Student: The target is an HPt domain-containing protein from a Rhodospirillaceae bacterium.

Target sequence: MASEPGPAIDLDHLGIYTQGNRDLELELLTMFLPNAQGYVDAMAEQAEVVHDSEAWWMSAHSLKGVSLGVGAGQLAELAEAAELLRDGAAHRRQEQIAALRSALERVRRFVAELG

Starting binder: SNAEIAKYLVEVFFEAREGMDPEEAAEELKEYLEENGIEGIEEDYLKEAANIVNIGTGPRFRKALLKVLTNALESYGFSEEFIEEFKKEFEKYL

Modelled complex:
């Protein structure tokens, strides 16, 4: 049986940094979202025009890092998979962008319901 | 001394914000802490802290980041005395 995706944000993980303070959680996550969106948008641009495998990898790597930092496990896993596509076919990278956008929207909805 | 160690931690966190790879920052921090007698900090925890410094920018984020990092230091078992020195050093950048 396929496992369910984990929560959009692991609040127990984030609690190391927030100690359960909801205002602090929301502050971190509302700053995370536009930063993460920026990385996904950069990757989408890199997937459509002149290929630059280093720029793609750096954006994916950065997205993975900040996603791990806030406990966004699905997004981190998809960003890691994107790192592996740095030399992959363009259509695979575009499919990965769609997955990343869906996962980011999951996080956005989670943050909206938290606040 | 606690002040010197705290200053170094703060400086490396700001270097991580300037594009230092979080994995490299964590490895550097772990080596430095061990050389100065602070052992037992998991490298993965240092990687997470280095990743968190990059999730935002600006003075509002820096104030939140100070709270986040001092909470983490407390959770990792750093003494209250060390955490106060860390706060003093970090506040120079607010």

All structures and outcomes here are computed predictions, not measurements.

The first trial is E48H. Binder E48 rests against target H13 and hydrogen-bonds to Y17. Would histidine bind better or worse?

Tutor: Neither, by prediction, so it is not kept. H48 lies against target H13, Y17 and L68, perhaps making up for the lost hydrogen bond.

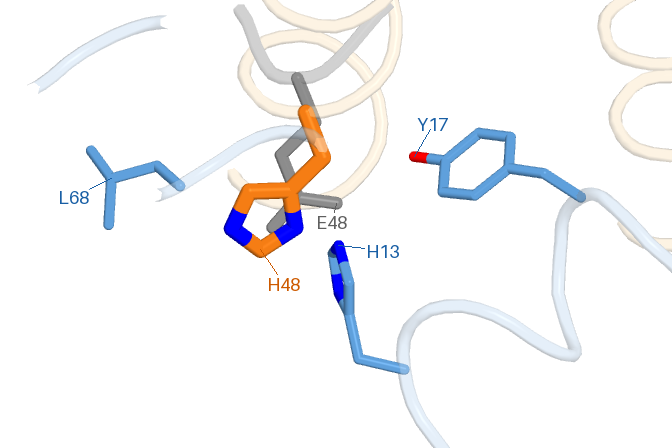
E48H beside target H13, Y17 and L68, with the old side chain gray, the new one orange and the target blue. Only one of the repeated predictions is pictured each time, with dashes for its possible hydrogen bonds; a bond that most other predictions lack is treated as absent in the text.

Student: What's the likely effect of N51F/A64E? N51 hydrogen-bonds to the backbone of target G65, and A64 touches target E27.

Tutor: Likely a large loss in binding, with no reliable pose. Phenylalanine may crowd G65, or glutamate may repel E27.

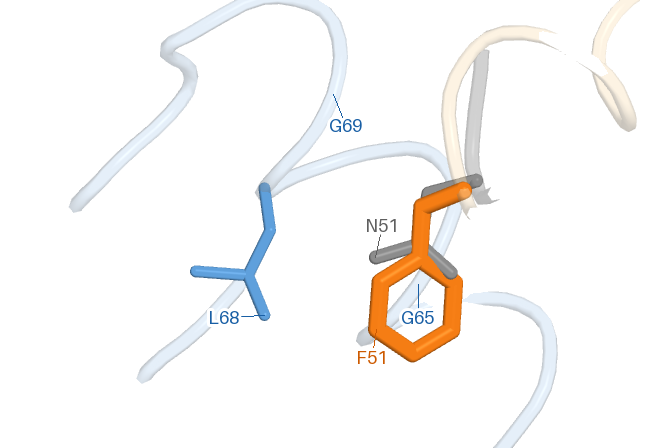
N51F near target G65, L68 and G69.

Student: Rate E23A/E74K. E23 grazes target H61, and E74 hydrogen-bonds to target Q19.

Tutor: Neutral, most likely, so neither is kept. Both new residues lack lasting target contact, suggesting the old contacts are dispensable.

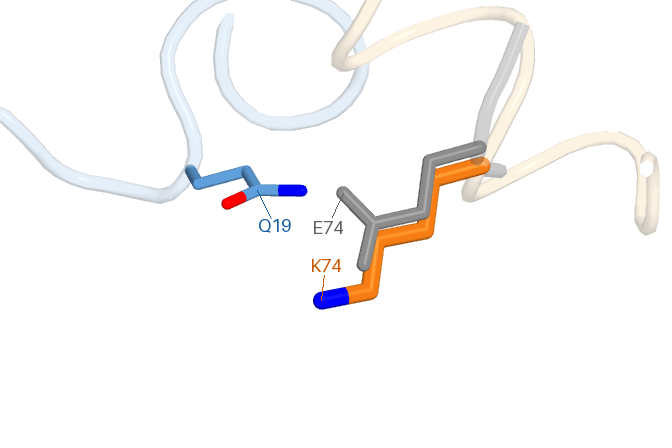
E74K near target Q19.

Student: Would E48H/N51G/G56L help or hurt? E48 and N51 hold target Y17 and G65, while G56, in a loop, skims target M31 and N35.

Tutor: Predicted binding is far worse, and no dependable pose emerges. E48H alone was neutral, so suspicion falls on the others. Leucine may not suit a loop shaped around glycine.

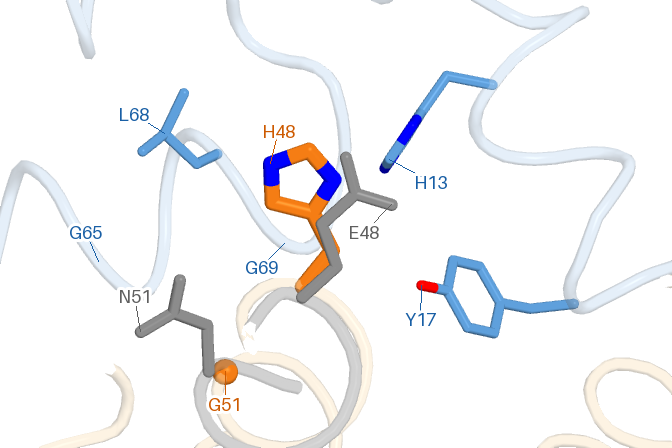
E48H/N51G near target H13, Y17, G65, L68 and G69.

Student: What should I expect from I55Y/E74Q? I55 nestles against target L28, V66 and V70, and E74 bonds to Q19.

Tutor: Likely a loss. The binder shifts, Y55 lies against target H61, G65 and V66, and Q74 makes no stable contact. Tyrosine may fit isoleucine's hydrophobic site poorly, though it is not tested alone.

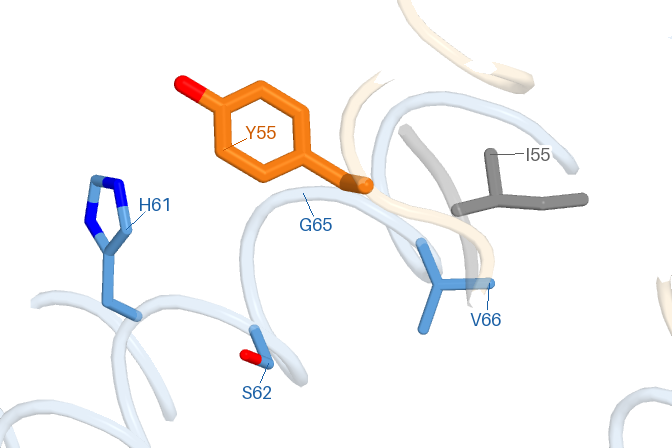
I55Y near target H61, S62, G65 and V66, with the old binder overlaid on the new pose.

Student: How does D21S/A72I rate? D21 hydrogen-bonds to target H61, and A72 sits against target Y17.

Tutor: Harmful, most likely. S21 loses the bond, I72 still meets Y17, and binder I55 trades target L28 for M31 and F32. The missing bond or the extra bulk could be responsible.

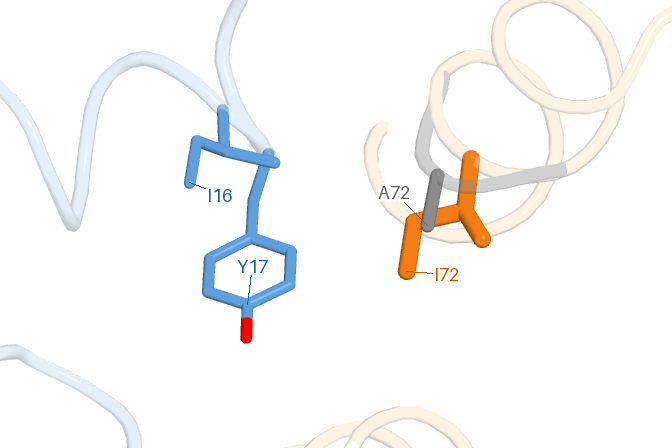
A72I near target I16 and Y17.

Student: Would N51G/A64L make binding worse or better? N51 bonds to target G65, and A64 touches only E27.

Tutor: Better, by prediction, making this the best design so far. L64 spans target E27, L28 and M31, while G51 lightly brushes G65, V66 and G69. Binder I55 gains contact with F32 and a backbone bond to N35, though R60's salt bridge to target E27 goes. Leucine plausibly covers more hydrophobic surface and glycine allows a close approach, but their shares cannot be separated.

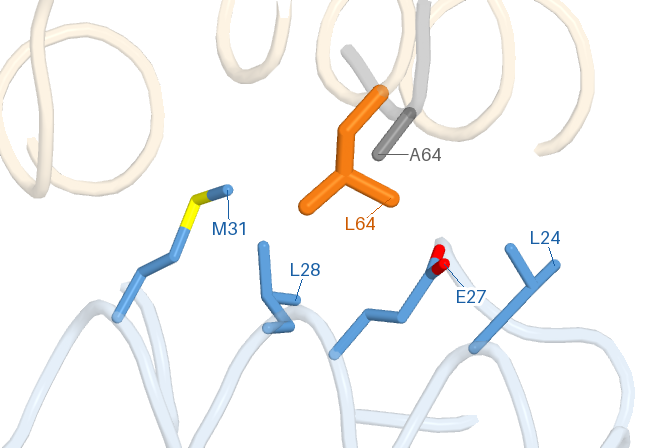
A64L near target L24, E27, L28 and M31.

Student: From that design, what's the likely effect of D21F/G51V? D21 bonds to target H61, and G51 just brushes G65, V66 and G69.

Tutor: Likely a loss. F21 lies against target W57 and H61, and V51 against G65 and V66, but binder A49 loses its backbone bond to target Y17. Valine may hold the helices apart, or the H61 bond may be missed.

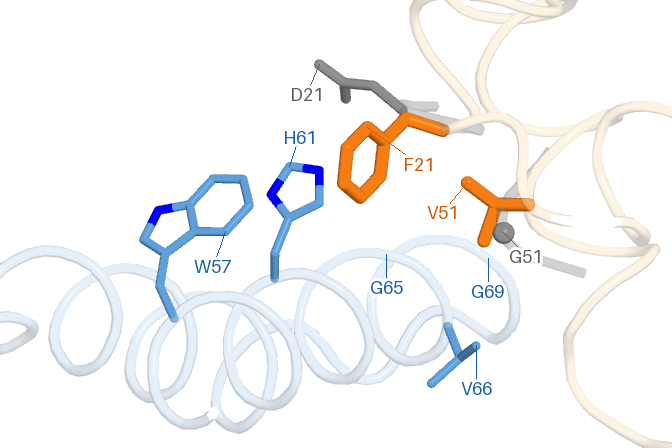
D21F/G51V near target W57, H61, G65, V66 and G69.

Student: Rate V68L. Binder V68 touches target Y17.

Tutor: Beneficial, most likely, and it becomes the best design so far. Leucine keeps Y17 and also reaches target L28. Its extra length probably fills hydrophobic space between them.

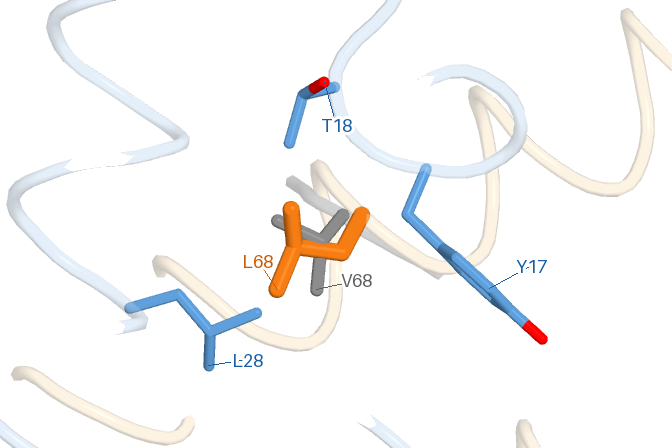
V68L near target Y17, T18 and L28.

Student: Would E48H/F61N improve on that? E48 now bonds to target H13 and touches target L68, while F61 rests on target M31.

Tutor: Predicted binding is worse. H48 touches the same residues without the bond, and N61 still meets M31. However, binder I55 and L64 lose target L28, and L64 also loses M31. Since E48H was neutral earlier, I suspect polar asparagine loosens this hydrophobic cluster.

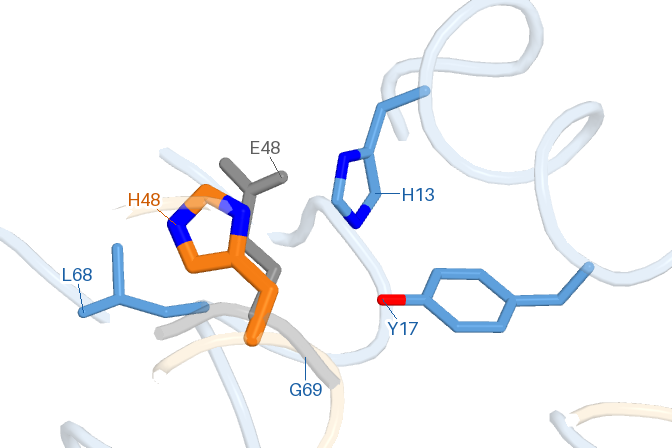
E48H near target H13, Y17, L68 and G69.

Student: What would D21E/F61S/E74K do? D21 and E74 now only graze target H61 and Q19, and F61 rests on M31.

Tutor: Likely a large loss. E21 gains a hydrogen bond to H61, S61 still touches M31, and K74 grazes Q19. Those contacts don't explain the drop, but again a polar residue replaces F61, whose ring may support the surrounding packing.

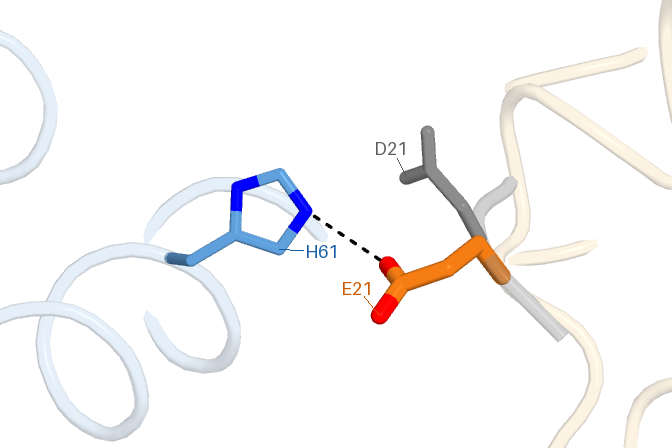
D21E near target H61, with the old binder overlaid on the new pose.

Student: How would you rate A49E? A49 lies against target Y17 and bonds to it through the binder's backbone.

Tutor: Harmful, most likely. Both contacts persist, so they offer no explanation. A longer, charged side chain may sit poorly so near the ring.

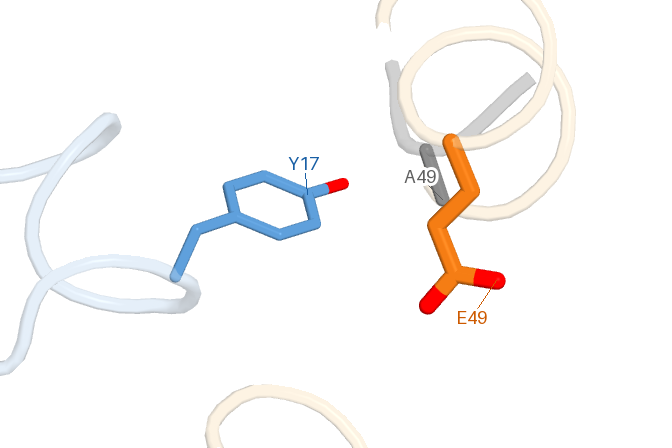
A49E beside target Y17.

Student: And A49K, replacing that same alanine against Y17: worse or better?

Tutor: Far worse, by prediction. K49 touches Y17, but the backbone bond disappears. With both charges disfavored, this spot probably prefers something small and uncharged.

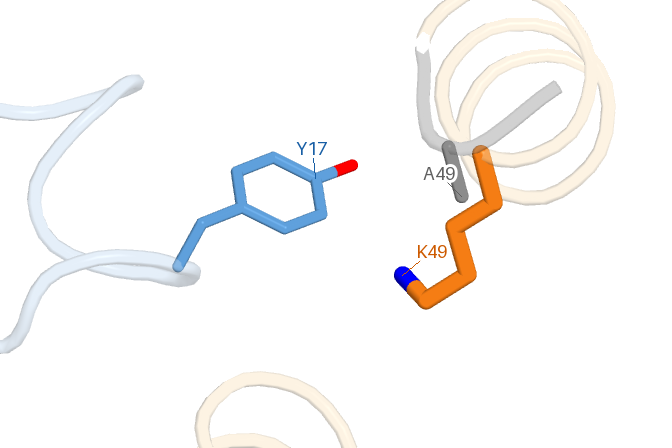
A49K beside target Y17.

Student: What's the likely effect of A72W? A72 touches target Y17 and shares a backbone hydrogen bond with target I16.

Tutor: Likely a loss, although W72 keeps both and adds packing against I16. The contacts don't account for it, but isoleucine here was also in a design predicted to be weaker, so room may be limited.

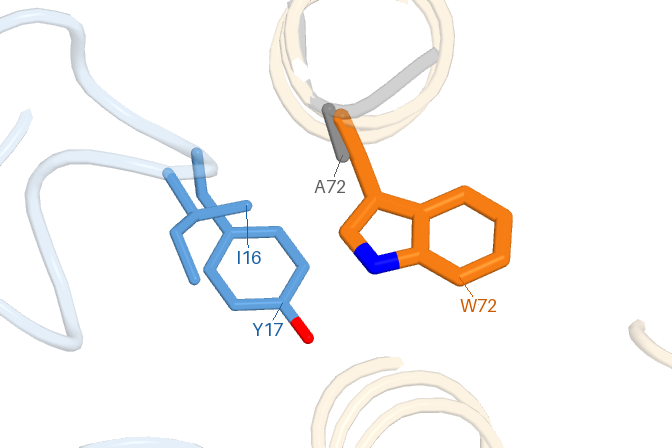
A72W near target I16 and Y17.

Student: Rate L29M/Y45D/E48H. L29 has no lasting target contact, Y45 skims target Y17, and E48 bonds to target H13 and touches L68.

Tutor: Beneficial, most likely, and all three carry into the best design so far. M29 stays off the interface, D45 skims Y17, and H48 lies against target H13 and L68. Binder N71 gains a backbone bond to target Q19. These modest changes don't reveal which mutation helps.

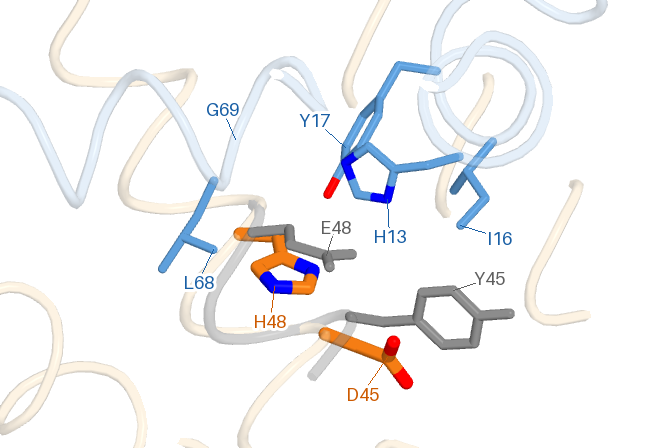
Y45D/E48H near target H13, I16, Y17, L68 and G69.

Student: Would R17V/E34D be better or worse? Neither binder residue makes regular contact with the target.

Tutor: Neither, by prediction, so they are not kept. The replacements also stay clear of the target, which probably explains it.

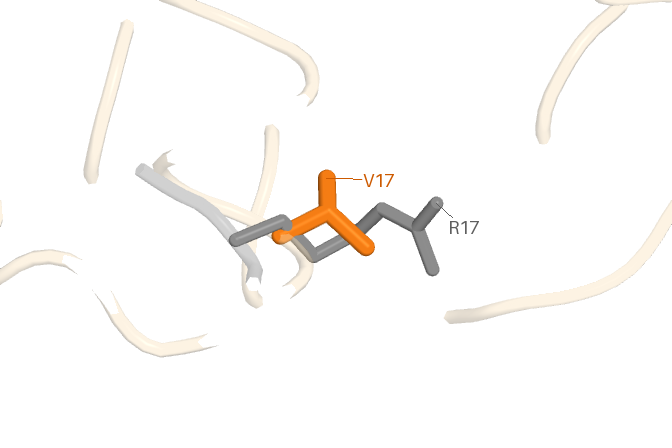
R17V, with no target residue close enough to draw.

Student: Which design is best overall?

Tutor: The one carrying L29M/Y45D/E48H/N51G/A64L/V68L. It is predicted to bind far better than the start, with a confidently modelled interface.

Final binder: SNAEIAKYLVEVFFEAREGMDPEEAAEEMKEYLEENGIEGIEEDDLKHAAGIVNIGTGPRFRKLLLKLLTNALESYGFSEEFIEEFKKEFEKYL

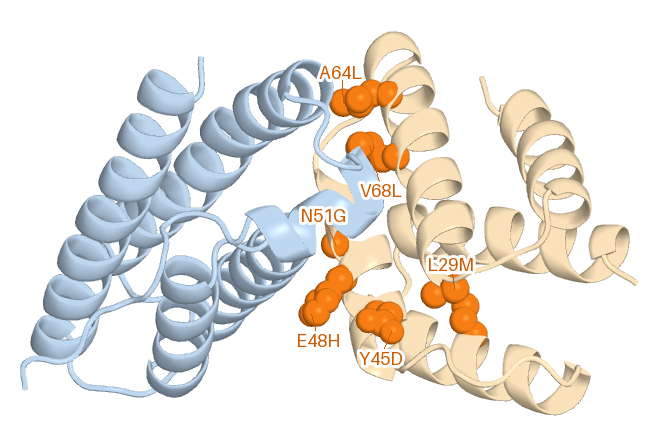
The final complex, with the target pale blue, the binder pale orange and the mutated side chains as orange spheres.

Student: So what does this target want from a binder?

Tutor: The predictions favor hydrophobic side chains of the right size over target Y17, L28 and M31. Binder I52 and L68 meet Y17, while I55, F61, L64 and L68 cover L28 and M31, with I55 also reaching F32 and V66. Leucine at 68 is the clearest single gain, and leucine at 64 is favored together with glycine at 51.

They also favor small residues where the chains come close: alanine at binder 49 and 72, whose backbones bond to target Y17 and I16, and glycine at 51, facing target G65. Around the edge, binder D21, R60 and N71 make polar contacts with target H61, E27 and Q19, while positions 23 and 74 seem more forgiving.

They disfavor long charged residues at binder 49 and bulk at 72. Less certainly, since these came with other mutations, avoid larger residues at 51 and 56, tyrosine at 55, polar residues at 61 and glutamate at 64. More contacts alone do not ensure better predicted binding.